Biochemist: Which surface does this nanobody cover on its target, the flagellar protein FliT from Gammaproteobacteria?

The target sequence is: MSKPENHDKSITDQWISWKKILDASQQLVQLAEQKNWSRLERLQQDRDQLIEQFFLAQPHPELISKIQSDIKTICDQDRKIIQMVEKNREQLGAEAQRLKSMKNRIQQYVSTEKS

The starting nanobody is: QVQLQESGGGLVQAGGSLRLSCAASGSTFSIKVMGWYRQAPGKEREFVAGILLVAFSKYADSVKGRFTISRDNAKNTVYLQMNSLKPEDTAVYYCAVSTRVSLLMLRGFEELFDYWGQGTQVTVSS

A model of the two together, with the target as the first chain:
Amino acid sequence: MSKPENHDKSITDQWISWKKILDASQQLVQLAEQKNWSRLERLQQDRDQLIEQFFLAQPHPELISKIQSDIKTICDQDRKIIQMVEKNREQLGAEAQRLKSMKNRIQQYVSTEKS
Amino acid sequence: QVQLQESGGGLVQAGGSLRLSCAASGSTFSIKVMGWYRQAPGKEREFVAGILLVAFSKYADSVKGRFTISRDNAKNTVYLQMNSLKPEDTAVYYCAVSTRVSLLMLRGFEELFDYWGQGTQVTVSS
């Protein structure tokens, strides 16, 4: 129902979009634990797109504290994922090569920006 | 398309303070993430602090509580206020910016930053 006033509709939409990013981040941890590296790579790319779209403009002030806390959580989760990747890289030659390609695509993305 | 001009480096005694500035010019309306990195002699370049938009900052553990990153969008300038400086803070400090957003940038993935300054020397004497 409603409802927020007309101004508050934007806050609800921002929260829904942010929750998709949180859900993707939780799923990334699960995929890393399952060693499902190809699905992890695809979901990470999808999350990057959601993040980029979300931060096209500053979020509503009412959401800033929650988002800042969630960013800390996401960064901690991503650190754990990277640790799992590094550990399995030494044990899985073929999988390590696939993950290295993902890192190179991030670098390639940065280098294809034109002035 | 983006030019970065750093300033504020120099020599300071341990326990002192410095404020670094990095002014961006050119196509600045698209800058989303600004950050500071440092490189001490013989070491790899390391993340110091980053800020997404104007509200979402993150710091390396070694500087947390001593350094503060802030941003003035009207001036397209990022600042690094460095307090309680130690000799191990001695390094060349680099400003970096990106027109895209990834939370990996706030974790220090320097490969994702599009533009870099030339660096400014900070020397902390004992």

Structural biologist: A helical face that mixes hydrophobic and polar side chains. The binder's CDR2 lies around target F55 and I71, while CDR3 runs across target I51, I74 and C75 and reaches out to Y109 and V110. Numbering is sequential along each chain. Every structure and binding effect here is computed, not measured.

Biochemist: What does S57→K/Y115→T do to the nanobody?

Structural biologist: Predicted affinity stays about level. Binder S57 only grazes target Q68, whereas K57 forms a backbone hydrogen bond with it. The pose shifts, however, and binder R107 loses contact with target D78, so gain and loss may cancel. Neither residue at binder position 115 engages the target. The starting design remains the parent sequence.

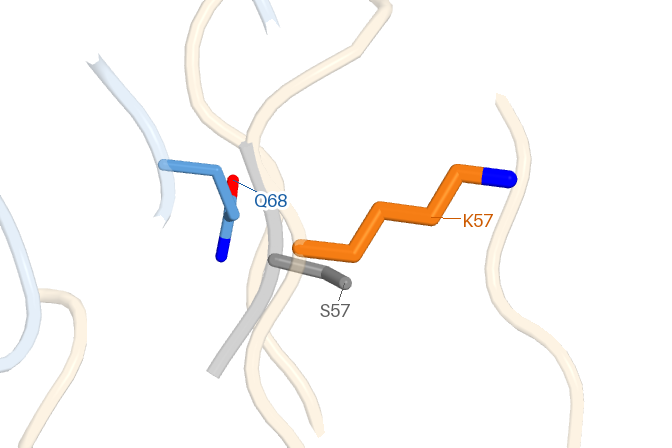
S57→K beside target Q68, with the old side chain gray, the new one orange and target residues blue. Throughout, dashed lines are the polar contacts of just the one model drawn; the text goes by what most predictions agree on, which may be fewer bonds.

Biochemist: And R100→E/L106→F?

Structural biologist: Computed binding goes down, and the candidate cannot be placed reliably. Binder R100 hydrogen-bonds to target Y109 and touches V110, while binder L106 only brushes target I71. Reversing the charge may spoil the first site, but the bulkier phenylalanine could also contribute.

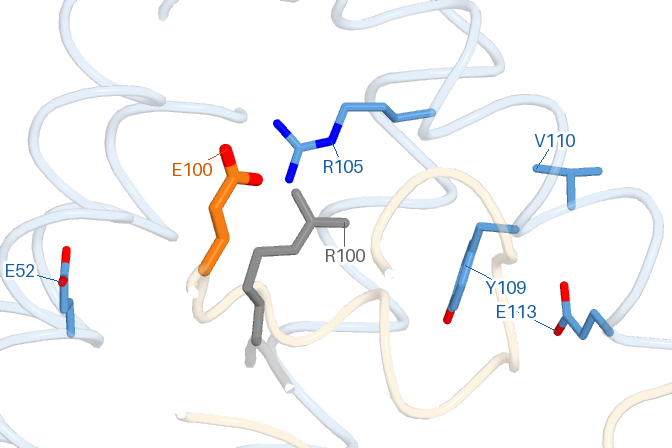
R100→E with target E52, Y109 and V110.

Biochemist: How does L52→F/R100→K/L103→M fare?

Structural biologist: Predicted affinity falls, again without a dependable pose. In the parent sequence, binder L52 rests on target F55, and binder L103 sits among target I51, I71 and I74. The changes preserve hydrophobicity or charge but alter shape, including at R100, so general character may not be enough.

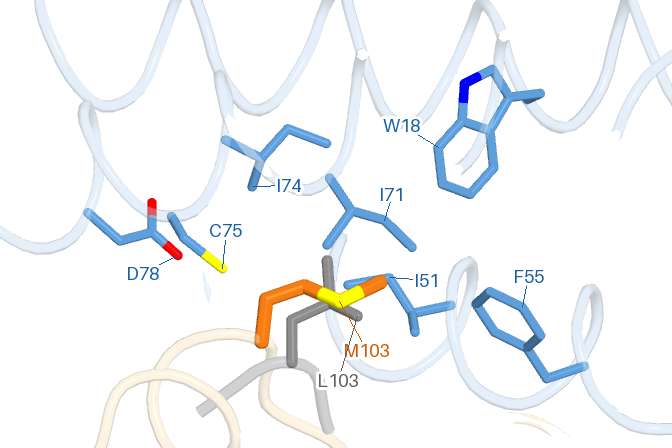
L103→M among target I51, I71 and I74.

Biochemist: What about L53→Y/R100→Y/F113→Y?

Structural biologist: These tyrosines send computed binding down and leave the placement uncertain. Binder L53 lies against target F55 and Q58, R100 has its hydrogen bond to target Y109, and binder F113 skims target V110. The first two have more to lose, though I cannot separate their effects.

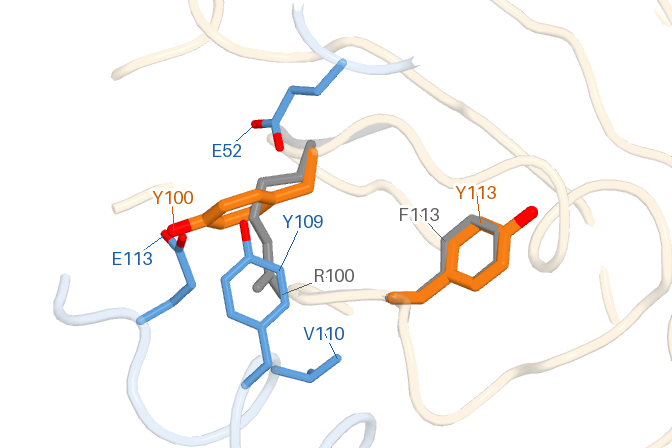
R100→Y/F113→Y laid onto the parent sequence's pose, near target Y109 and V110.

Biochemist: Suppose CDR2 takes L52→Q/L53→Y/F56→H.

Structural biologist: Predicted affinity falls, and no convincing complex emerges. All three original residues touch target F55, and binder F56 also spreads over target P59, I64, I67, Q68 and I71. Adding polar groups probably weakens this hydrophobic cover. The parent sequence is still the starting design.

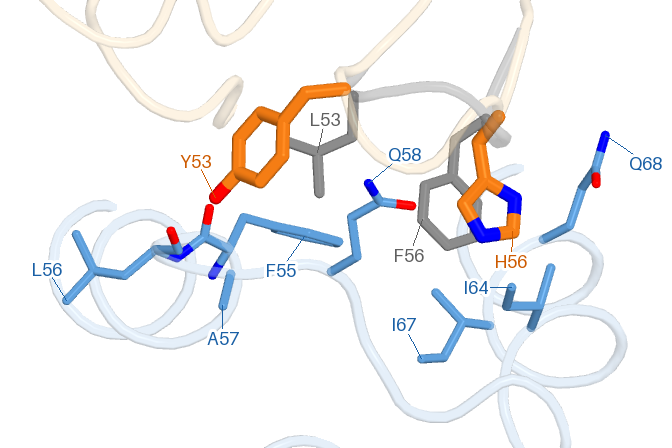
L53→Y/F56→H laid onto the parent sequence's pose, near target F55, Q58 and I64.

Biochemist: What happens with A55→I/L103→F/R107→I?

Structural biologist: Computed binding goes up sharply. Binder A55 touches target I64, whereas I55 meets target F55 and makes a backbone hydrogen bond with Q68. Binder F103 keeps leucine's partners, target I51, I71 and I74, and adds W18 and F55. Binder I107 still covers target C75, D78 and R79, giving up arginine's hydrogen bond to the C75 backbone but removing a positive charge beside R79.

Elsewhere, binder K32 gains a hydrogen bond to the backbone of target F55, and binder F56 leaves target P59 and I64. Fuller hydrophobic packing and less repulsion plausibly share the credit. This candidate becomes the parent sequence.

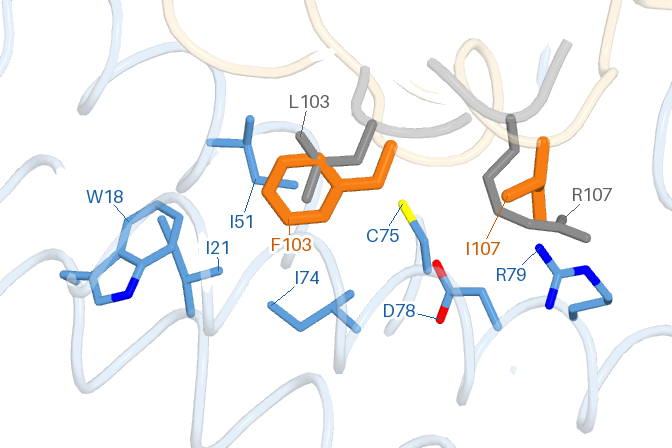
L103→F/R107→I with target W18, I51, I74, C75 and R79.

Biochemist: From there, what does R100→S/F103→D give?

Structural biologist: A steep fall in predicted affinity, with no trustworthy pose. Binder R100 now only grazes target E52, but F103 fills the hydrophobic patch around target I51, I71 and I74. Burying an aspartate there, near target D48 and D78, is the likelier problem.

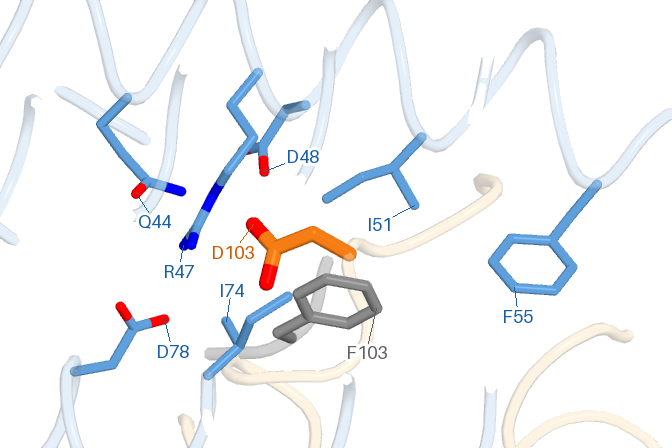
F103→D laid onto the parent sequence's pose, near target D48, I51, I74 and D78.

Biochemist: And L53→Y/L104→I/L112→Y?

Structural biologist: Computed binding goes down a long way, and the binding mode is unresolved. Binder L53 contacts target F55, binder L104 leans on target D78, and L112 has no lasting partner. Tyrosine may fit poorly at 53, or isoleucine's branch near the backbone may disturb the loop at 104.

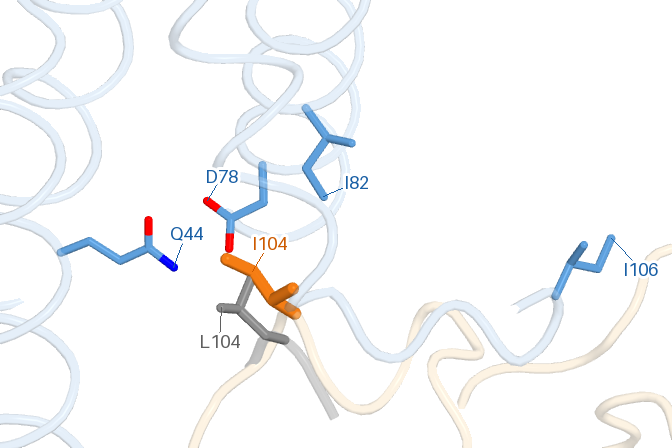
L104→I near target Q44, D78 and I82.

Biochemist: How about K58→L/F103→H?

Structural biologist: Predicted affinity falls substantially. Binder K58 rests against target C75, close to the like-charged R79; leucine removes that charge but hardly reaches C75. Binder H103 holds none of phenylalanine's contacts steadily. The pose moves, and binder L104 and I107 both lose target D78. A smaller, polar ring seems a poor match for this greasy patch.

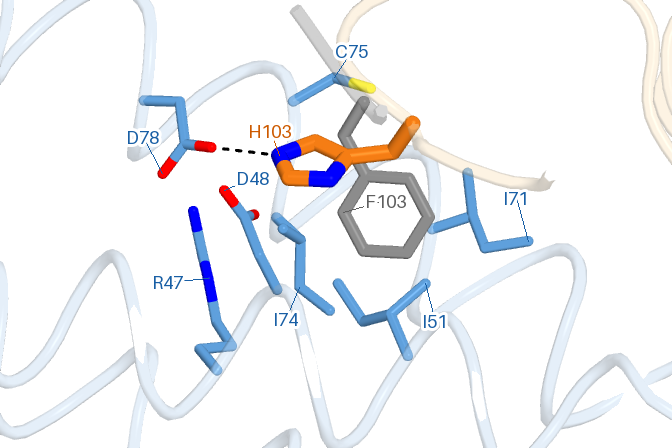
F103→H with target I51, I71 and I74.

Biochemist: What comes of R100→K/E111→K?

Structural biologist: Computed binding goes down. Either side chain at binder position 100 merely brushes target E52, and position 111 has no steady contact before or after. Binder K32 does lose its hydrogen bond to target F55, but the contacts offer no clear explanation.

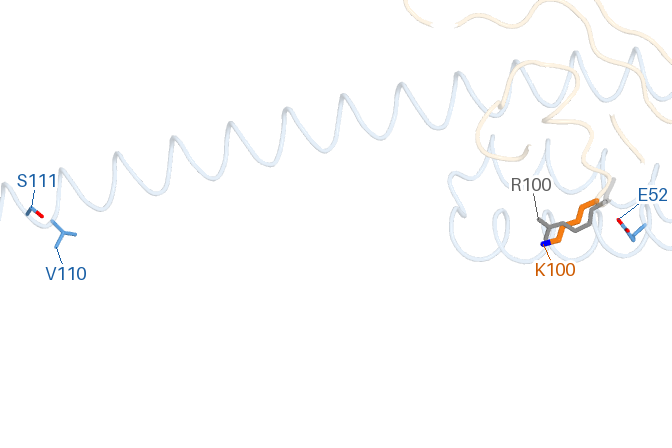
R100→K near target E52, V110 and S111.

Biochemist: And M34→A/V101→I?

Structural biologist: Predicted affinity rises. Binder I101 keeps valine's contacts with target I51 and F55 and its backbone hydrogen bond with E52, and the extra carbon may fill the space better. Binder position 34 stays off the target, though an indirect effect is possible. The gain comes despite losing the K32 hydrogen bond and the contact between binder F103 and target W18, so neither looks essential. Both changes pass into the parent sequence.

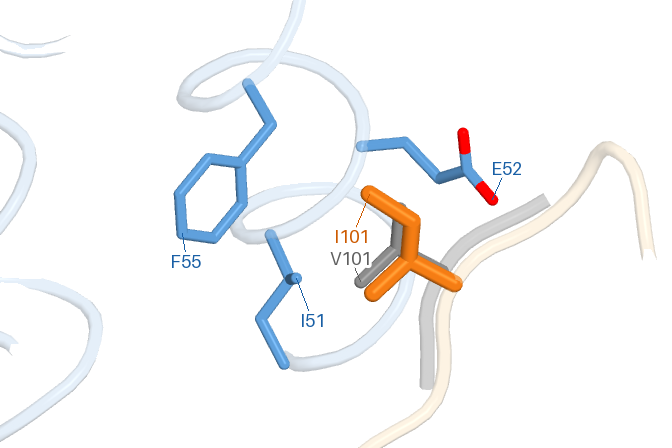
V101→I with target I51, E52 and F55.

Biochemist: What is the effect of L52→S/L53→F/S102→G?

Structural biologist: Computed binding goes down heavily, with no settled placement. Both binder leucines rest on target F55, and binder S102 hydrogen-bonds to target D48. The candidate reshapes the cover over F55, removes the serine hydroxyl and may loosen CDR3; any of these could matter.

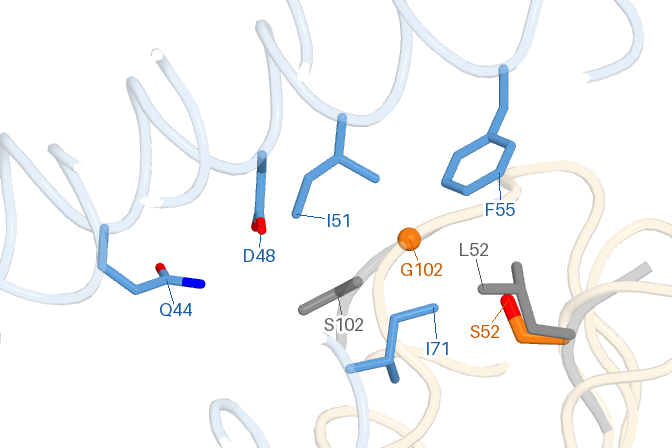
L52→S/S102→G laid onto the parent sequence's pose, near target D48, I51 and F55.

Biochemist: What about F29→S/M105→L?

Structural biologist: Predicted affinity falls. Neither binder position touches the target consistently, before or after, so the contacts do not account for it. An effect on loop shape is only a guess.

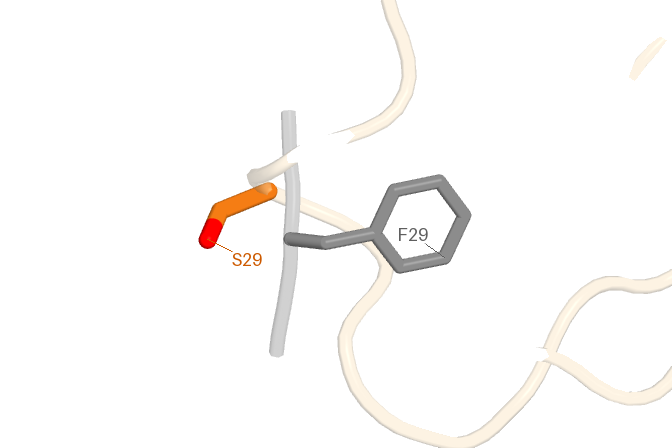
F29→S, with no target residue close enough to be drawn.

Biochemist: How does K58→S/F109→A turn out?

Structural biologist: Computed binding goes up. Binder K58 gives up its contact with target C75, binder F109 gives up target I82, and neither replacement finds a steady partner. Removing the positive charge near target R79 may outweigh those losses. K58→L removes it too, but there the accompanying F103→H could mask a benefit. This candidate is the new parent sequence.

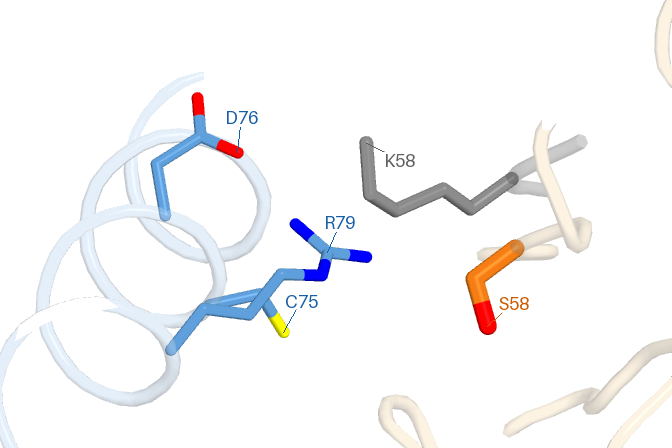
K58→S near target C75, D76 and R79.

Biochemist: And F56→E/I101→W/F103→W?

Structural biologist: Predicted affinity falls steeply, and the pose becomes unreliable. Binder F56 lies against target Q68, I71 and K72; I101 against target I51, E52 and F55; and F103 against target I51, I71 and I74. Glutamate strips away a hydrophobic ring, and two tryptophans may overcrowd the space around I51.

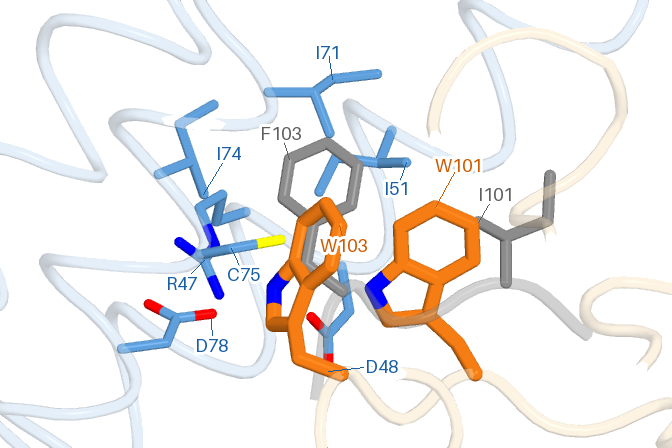
I101→W/F103→W with target I51, I71 and I74.

Biochemist: What does F103→P/L112→W do?

Structural biologist: Computed binding goes down markedly. Binder P103 keeps target I51 and I74 and picks up R47, but loses I71, while binder F56 slips off target Q68. Binder W112 just brushes target Q44, where leucine has no steady contact. Proline probably underfills the patch and constrains the loop.

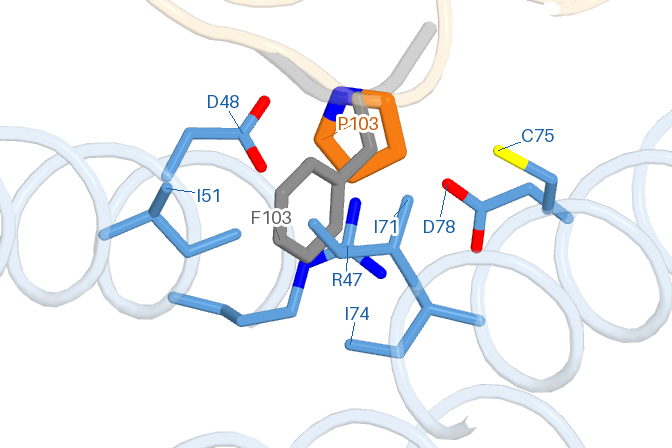
F103→P among target R47, I51, I71 and I74.

Biochemist: How about F56→W/S102→G/L104→V?

Structural biologist: Predicted affinity takes a large fall, without a credible pose. The changes enlarge the binder's ring beside target Q68, I71 and K72, remove the hydroxyl available to target D48, and shorten the side chain lying on target Q44 and D78. Their individual costs remain unknown.

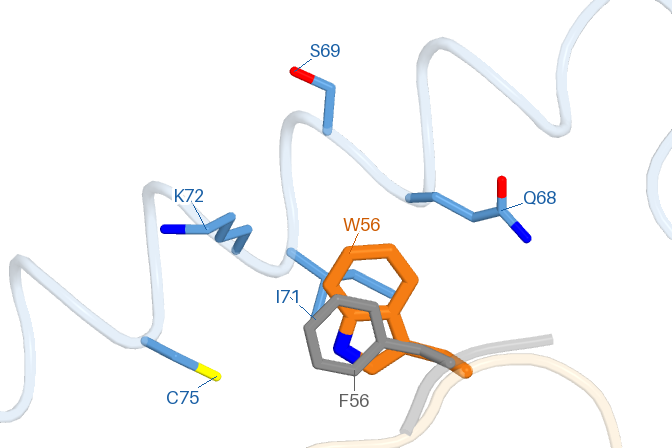
F56→W laid onto the parent sequence's pose, near target Q68, I71 and K72.

Biochemist: Which design comes out best overall?

Structural biologist: The one carrying M34→A/A55→I/K58→S/V101→I/L103→F/R107→I/F109→A. Its predicted affinity is far above the starting design's, and its interface is modelled with confidence.

Its sequence is: QVQLQESGGGLVQAGGSLRLSCAASGSTFSIKVAGWYRQAPGKEREFVAGILLVIFSSYADSVKGRFTISRDNAKNTVYLQMNSLKPEDTAVYYCAVSTRISFLMLIGAEELFDYWGQGTQVTVSS

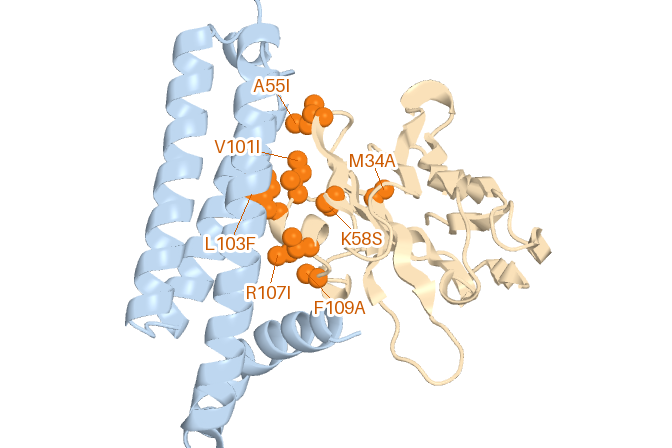
The final complex, with the target pale blue, the binder pale orange and side chains that differ from the start as orange spheres.

Biochemist: So what does this target want from a binder?

Structural biologist: The predictions favor well-fitted hydrophobic side chains at the center. Binder F103 covers target I51, I71 and I74; binder L52, L53, I55 and I101 surround target F55; and binder F56 lies along target Q68, I71 and K72. Binder L104, L106 and I107 extend that cover toward target C75, D78 and I82.

At the edge, they favor polar partners for the target's acids: binder S102 hydrogen-bonds to target D48, and binder R100 forms a salt bridge with target E52 in the final model. Near target R79, they favor uncharged residues at binder positions 58 and 107.

Computed binding goes down in candidates with polar residues or tryptophan at binder 56 or 103, proline at 103, aromatics at 53, glycine at 102, shorter or rebranched side chains at 104, or replacements for R100, so those are the choices to avoid. Because every change comes with others, these preferences remain inferences.